Mutating an antibody Fv against a bacterial cupin

The target is a bacterial cupin: MSGPLAAQEAKVTELLSKDLTNLPGKEGLMITVEYPPGSSDPIHRHKAHAFVYVLEGSVVMQVRGGKQVTLTPGQTFYEGPDDVHVVGRNASGTKPAKFVVFLVKDKGAPVVVPAQ

The starting Fv, numbered sequentially along each chain, is: VH: QVQLQQSDAELVKPGASVKISCKASGYRFFKLSTHWVKQKPEQGLEWIGYINRNKGEAKYNEKFKGKATLTADKSSSTAYMQLNSLTSEDSAVYFCKMGNSSYWGQGTTLTVSS VL: DIVMTQSQKFMSTSLGNRVSVTCKASQNVKNALAWFQQKPGQSPKTLIYSITDHYSGVPDRFTGSGSGTDFTLTINNVQSEDLAEYFCQQLGGEPWTFGGGTKLEIK

Modelled complex:
């Protein structure tokens, strides 16, 4: 019986949150996400507009129907409210990766929704 | 999965203070804002305020300013609520809740009795 | 403060029936409306956000509806585990206020 040797999950930290008063019912949420070495996300979506900017390391990202891309610091990615994030992983088995995400979302909505 | 574990029930005298803790744990650490909610039977639920765990900044329902003080310890993933100048009206169950999620603590019962 | 009113404090139903819990806001809260379930002796659990959207793991028999100031949580095919108190909460204006609750009994 193999032990629990799965890669650590992403670490998500809230940086700030603000009501978007000119967009009633919406909020802006800025987070950082750190992928430990070798980590990957399950398939998910954000009921949100999500704007990604890579801070450290390298990440592989793909939404369903789009190209798979490898992103390095200073590069960006976008996920819309109807996009399904099918690939999200650290490109490195040895170094962590970190990126910031700004989400425009409904107040009270979860940051991540599981998807198939 | 995130779990929120609150400190044990408290029995205290009027005029005292109490500090209730809420520790986040699990495989995925969502360091989202921590909200605090008061529940009395028959009076329902009241939002007390929230704290940004990263910045340590709190925002309060005006009704609870001066009664509640919210703090957070980044290193332990623990948020705290201190309640001051306790009276029988403060007897309730207090919950923490992680913002933008379905995660609630198990509740901490506070009984203020002379 | 925005007042959230749940006019029915108690409701009784039978297994398999459909029940509707209502919630009225004193002013327009747009889509910033959530529903919570609290089973006896337990902490609340979020069921619905943005009026209609489910949190993960919420059965399809729970549906949310409404707009602006008038909101409904409908439970179809009521099950024994649905014995609980149901609360609405608005997130449209601070302080974020809750309805007074509706206790569902299953006869």
């Amino acid at each position: 019986m193999s032990g629990p040797l799965a890669a650590q999950e992403a670490k998500v930290t809230e940086l700030l949150s603000k009501d978007l008063t000119n967009l009633p019912g919406k909020e802006g949420l800025m987070i950082t996400v750190e992928y430990p070495p070798g980590s990957s996300d399950p398939i998910h979506r954000h009921k949100a507009h999500a704007f990604v900017y890579v801070l450290e390391g390298s990440v592989v990202m793909q939404v369903r129907g789009g190209k798979q891309v490898t992103l390095t610091p200073g590069q960006t990615f976008y996920e819309g409210p109807d996009d399904v994030h099918v690939v999200g992983r650290n490109a490195s088995g040895t170094k962590p990766a970190k990126f910031v995400v700004f989400l425009v979302k409904d107040k009270g909505a979860p940051v991540v929704v599981p998807a198939q | 999965q995130v779990q929120l574990q609150q400190s044990d029930a408290e029995l205290v005298k009027p005029g005292a203070s109490v500090k209730i803790s809420c520790k986040a744990s699990g495989y995925r650490f969502f360091k989202l804002s921590t909200h605090w909610v008061k529940q009395k039977p028959e009076q329902g639920l009241e939002w007390i305020g929230y704290i940004n765990r990263n910045k340590g900044e709190a925002k309060y329902n005006e009704k609870f300013k001066g009664k509640a003080t919210l703090t957070a310890d980044k290193s332990s993933s623990t948020a705290y609520m201190q309640l001051n100048s306790l009276t029988s009206e403060d007897s309730a169950v207090y919950f923490c809740k992680m913002g933008n999620s379905s995660y609630w603590g198990q509740g901490t019962t506070l009984t203020v009795s002379s | 403060d925005i007042v959230m009113t749940q006019s029915q404090k108690f409701m009784s139903t039978s297994l398999g029936n459909r029940v509707s819990v209502t919630c009225k806001a004193s002013q327009n809260v747009k889509n910033a409306l959530a529903w919570f379930q609290q089973k006896p002796g337990q902490s609340p659990k979020t069921l619905i956000y943005s009026i209609t959207d489910h949190y993960s793991g919420v059965p399809d028999r729970f549906t949310g509806s409404g707009s602006g100031t008038d909101f409904t949580l409908t439970i179809n095919n009521v099950q024994s585990e649905d014995l609980a108190e149901y609360f609405c909460q608005q997130l449209g204006g601070e302080p974020w206020t809750f309805g007074g609750g509706t206790k569902l009994e299953i006869k």

All structures and outcomes here come from computed predictions rather than measurements.

If the Fv takes on VH K31V/VL D53N, its engagement with the target is predicted to improve. VH V31 keeps the lysine's backbone hydrogen bonds to target V12 and E14 and its contact with T13. VL N53 gives up a salt bridge to target K47 but removes a negative charge beside target D106, which may be the better trade. This variant becomes the template, the design on which further mutations are made.

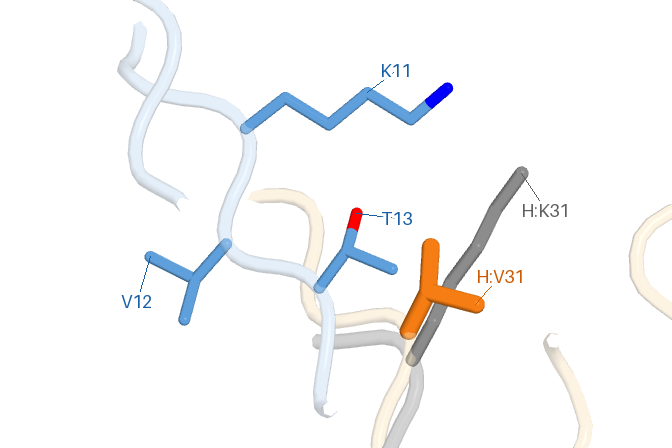
VH K31V beside target K11, V12 and T13, with the old side chain gray, the new one orange and target residues blue. Each close-up shows one of several predicted models, with close polar atoms joined by dashes; the text counts only contacts that most of the models share.

The effect of VH F30T/VL L91I is predicted engagement comparable to the template's. VH T30 loses the phenylalanine's contact with target V12, while VL I91 keeps both the packing and the backbone hydrogen bond to target K107. The template stays.

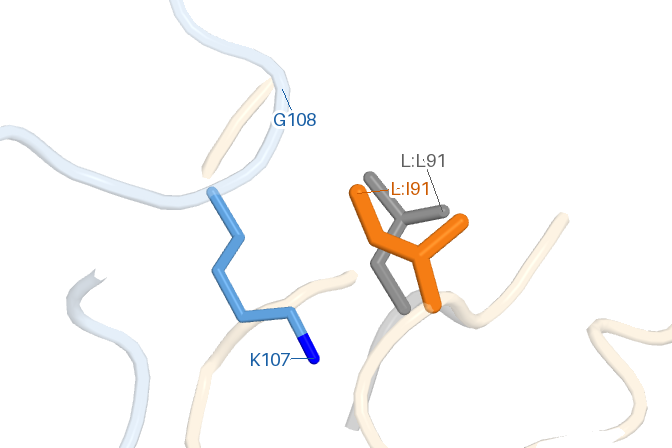
VL L91I with target K107 and G108.

After VL Y49M/L91Q, predicted binding deteriorates sharply. In the template, VL Y49 lies against target D106 and G108 to P110, and VL L91 against K107. The variant cannot be placed reliably on the target, so its contacts offer no explanation.

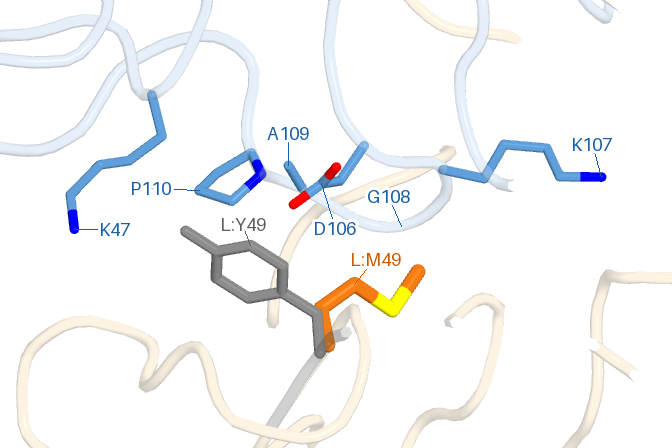
VL Y49M, overlaid on the template's pose, with target K47 and D106 to P110.

For VH L32V/VL Y55F, the prediction is a large loss of affinity. VH V32 rests on target E14, which the leucine only grazed. VL F55 still meets target P110 but lacks the hydroxyl that bonded to the G108 backbone. That loss may contribute, as may the loss of VH Y27, F29 and F30 contacts with target E9 and V12.

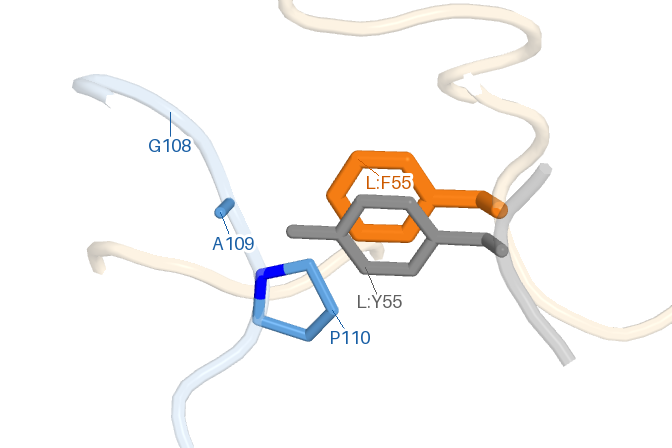
VL Y55F with target G108, A109 and P110.

If the template takes on VH S33R/VL K30Y, engagement is expected to be enhanced. VH R33 replaces hydrogen bonds to target E14 with a salt bridge, and VL Y30 covers target G25 as well as P24. The pose shifts, and VH N54 takes over from VH F29 and V31 in bonding to the target V12 backbone. Charge pairing and broader packing could both help. This variant becomes the template.

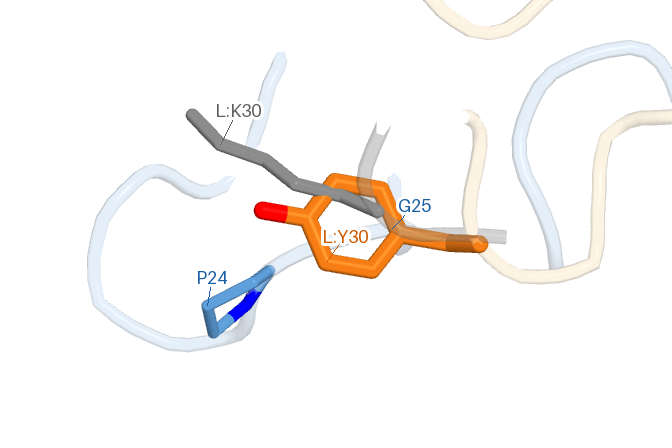
VL K30Y with target P24 and G25.

The modelled effect of VH R33N/VL N53Q is greatly reduced engagement. The salt bridge to target E14 becomes a neutral hydrogen bond, and the pose moves. VL Q53 only brushes target K47, as the asparagine did, so the missing charge is the likelier cause.

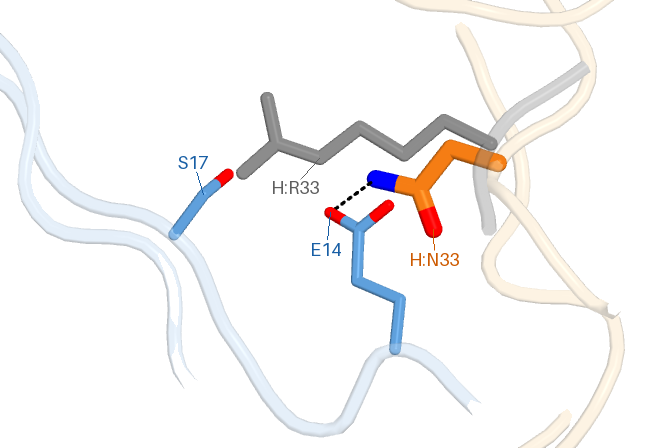
VH R33N with target E14 and S17, the template overlaid on the variant's pose.

Predicted binding after VH Y27N/VL Y49I deteriorates. VH N27 turns a glancing contact with target E9 into packing and a backbone hydrogen bond. VL I49, however, retains only target P110, losing K47, A109 and V113, which may outweigh the gain.

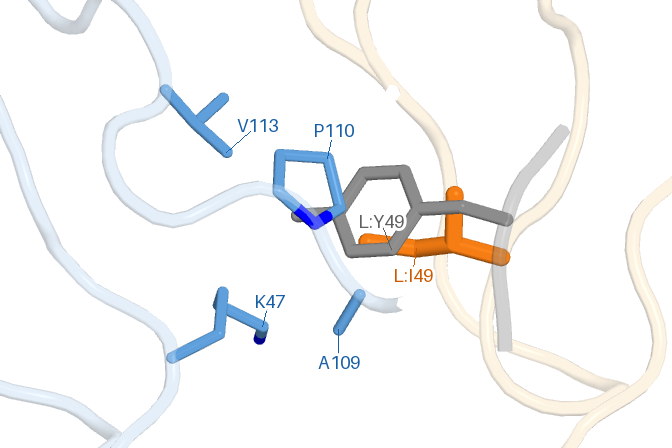
VL Y49I with target K47, A109, P110 and V113.

VL Y30L/A32I brings a large predicted loss of affinity. VL L30 hardly reaches target P24 and G25, where the tyrosine lay, while VL I32 adds target G25 to the alanine's contact with K107. Extra bulk here apparently cannot replace the ring, and VH F29 and VL Y49 also lose contacts.

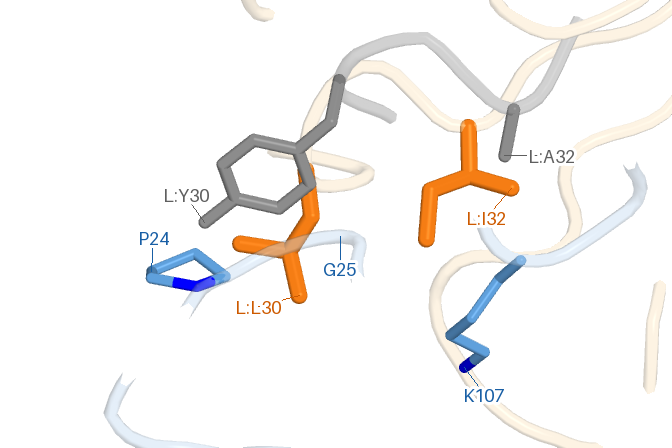
VL Y30L/A32I with target P24, G25 and K107.

With VH L32P/VL Y55N, engagement is expected to be impaired. VH P32 keeps target V12 but loses I31, and VL N55 gives up the tyrosine's contact with target P110. Both mutations remove hydrophobic packing, a plausible cost.

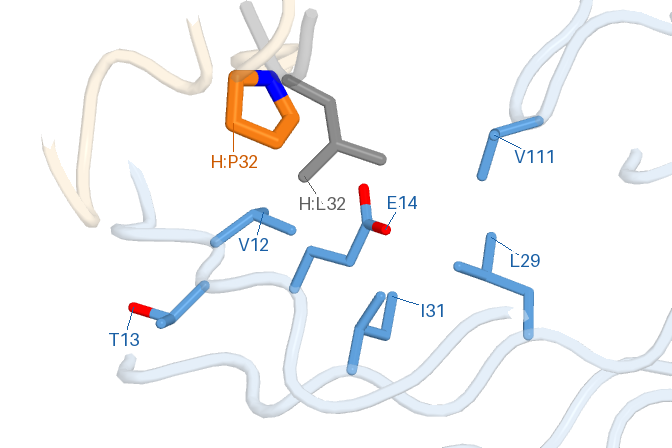
VH L32P with target V12 to E14, L29, I31 and V111.

The computed effect of VH L32Y/N52D is much weaker engagement. In a shifted pose, VH Y32 meets target V111 instead of V12 and I31. VH D52 puts a negative charge beside target E14, where the asparagine made a hydrogen bond. Poor fit and repulsion may both matter.

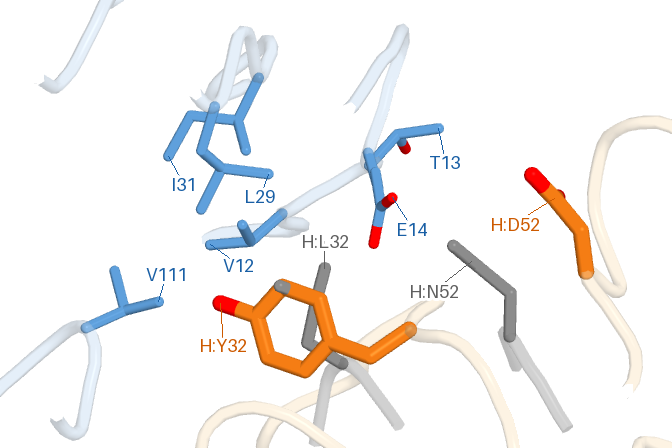
VH L32Y/N52D with target V12 to E14, L29, I31 and V111.

After VH N100D/VL I51A, predicted binding improves. VH D100 only skims target P110 to V112, whereas the asparagine sat against P110, and VL position 51 makes no lasting contact in either form. Elsewhere, VH F30 gains target I31, and VL N31 replaces VL S50 in bonding to target D106. The mutated residues' own contacts do not explain the gain. Both mutations enter the template.

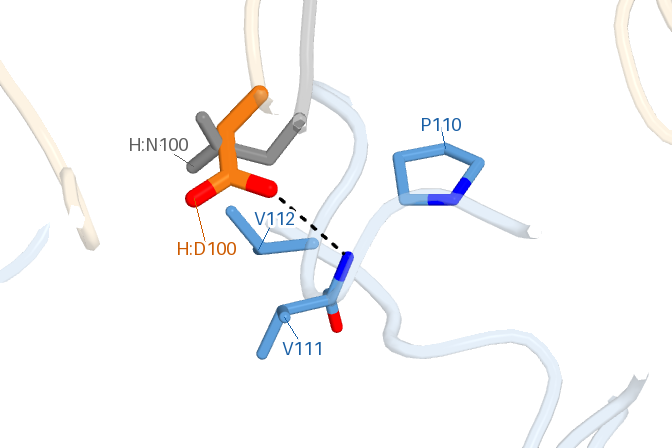
VH N100D with target P110, V111 and V112.

For VH F29Y/VL W96Y, essentially no change in affinity is predicted. VH Y29 keeps a ring against target P42, H44 and V112, exchanging D41 for P114. Neither residue at VL position 96 steadily touches the target. The template stays.

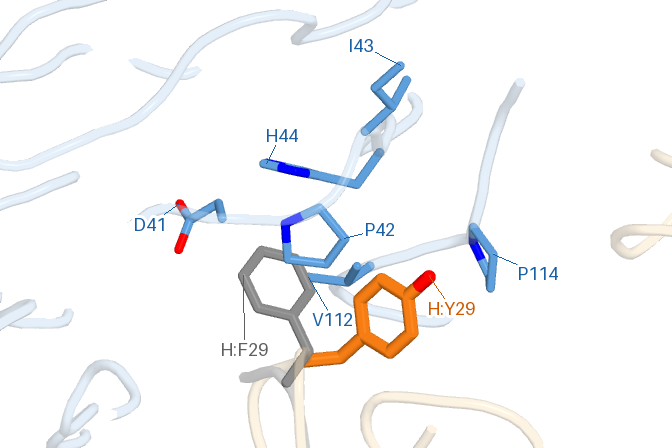
VH F29Y with target D41 to H44, V112 and P114.

If the template takes on VH R53N/VL N53S, engagement is expected to be preserved. VH position 53 has no stable target partner before or after, and VL position 53 still just grazes target K47, so both seem peripheral. Neither mutation is kept.

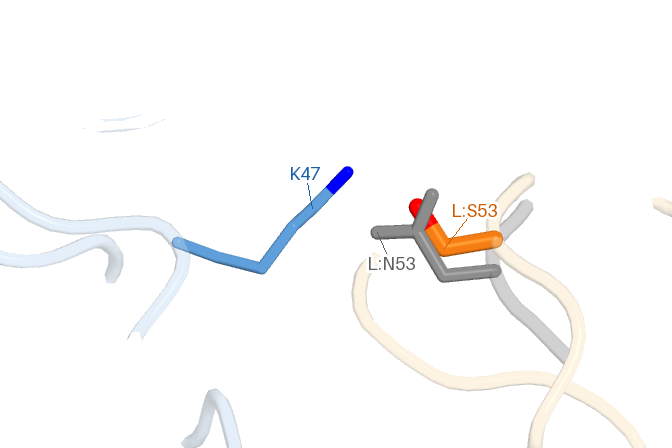
VL N53S with target K47.

The predicted effect of VH R33W/VL L91W is a steep fall in engagement. Tryptophans replace the arginine paired with target E14 and the leucine resting on target G108. Lost charge and crowding are possible causes, but no reliable pose emerges to check them against.

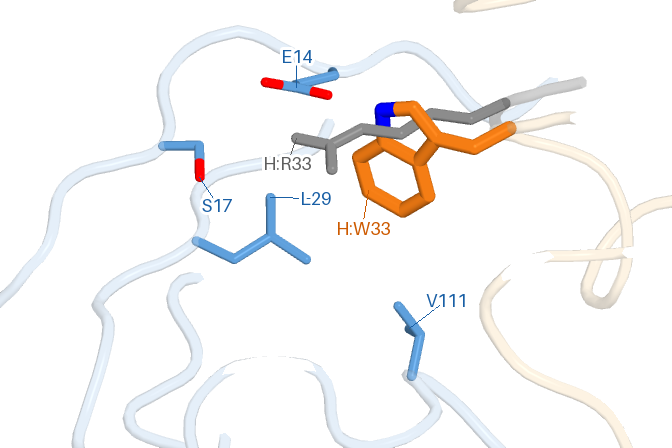
VH R33W with target E14, S17, L29 and V111.

Modelled binding after VH N52K/VL Y49D remains comparable. VH K52 makes fuller contact with target E14, while VL D49 keeps target P110 but loses V113. New packing by VH F30, L32 and K55 may compensate, so the tyrosine does not appear indispensable. The template is unchanged.

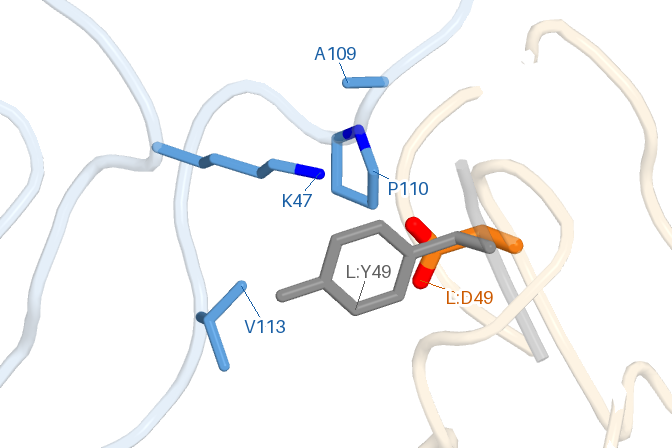
VL Y49D with target K47, A109, P110 and V113.

For VH R33H/N52S, the prediction is a large drop in affinity. Both new side chains hydrogen-bond to target E14, but the salt bridge disappears, and VH Y27, F29 and F30 each lose a contact. Hydrogen bonds seem a poor substitute for a positive charge here.

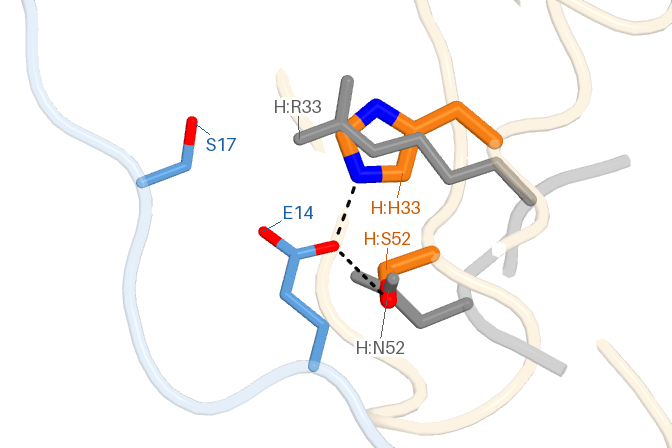
VH R33H/N52S with target E14 and S17.

With VH L32G/R33K, engagement is predicted to be impaired. VH K33 preserves the salt bridge to target E14, but VH G32 has no side chain to set against target V12 and I31. The pose changes, and VH F29 and F30 lose contacts, suggesting that charge alone is not enough.

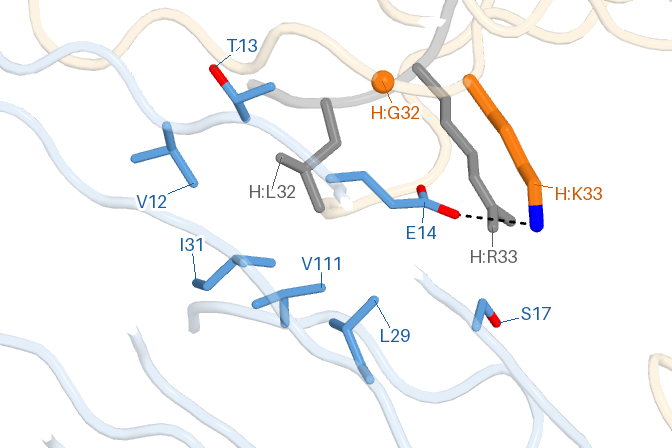
VH L32G/R33K with target V12 to E14, S17, L29, I31 and V111.

The best design carries VH K31V/S33R/N100D and VL K30Y/I51A/D53N. Its interface is modelled with confidence, and it is predicted to bind far better than the starting Fv.

Its sequence is: VH: QVQLQQSDAELVKPGASVKISCKASGYRFFVLRTHWVKQKPEQGLEWIGYINRNKGEAKYNEKFKGKATLTADKSSSTAYMQLNSLTSEDSAVYFCKMGDSSYWGQGTTLTVSS VL: DIVMTQSQKFMSTSLGNRVSVTCKASQNVYNALAWFQQKPGQSPKTLIYSATNHYSGVPDRFTGSGSGTDFTLTINNVQSEDLAEYFCQQLGGEPWTFGGGTKLEIK

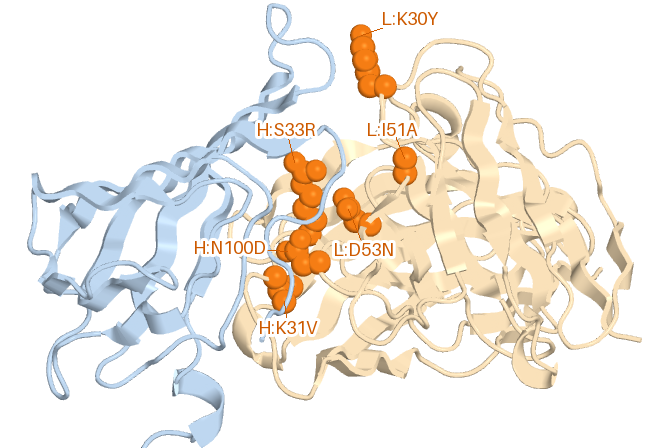
The final complex, with the target pale blue, the Fv pale orange and side chains that differ from the start as orange spheres.

Against this cupin, the predictions favor a first VH loop that combines hydrophobic packing with positive charge. Aromatic VH F29 lies on target D41, P42, H44 and V112, and VH F30 on target V12, I31, V33, H46 and V112. A leucine at VH position 32 suits target V12 and I31, while VH R33 and R28 pair with target E14 and E9. VH N54 and K55 add hydrogen bonds to the target backbone.

On VL, they favor a ring at position 30 over target P24 and G25, a tyrosine at 55 against target P110, and leucine or isoleucine at 91 beside target K107 and G108. Neutral polar side chains suit VL position 31, which bonds to target D106, and VL position 53. VL Y49 adds packing but can be replaced in at least one setting.

They disfavor removing the charge of VH R33, placing an acid beside target E14, reshaping VH L32, trading away VL Y30 or Y55, and putting glutamine or tryptophan at VL position 91. Because every variant carries two mutations, each single-position preference remains an inference.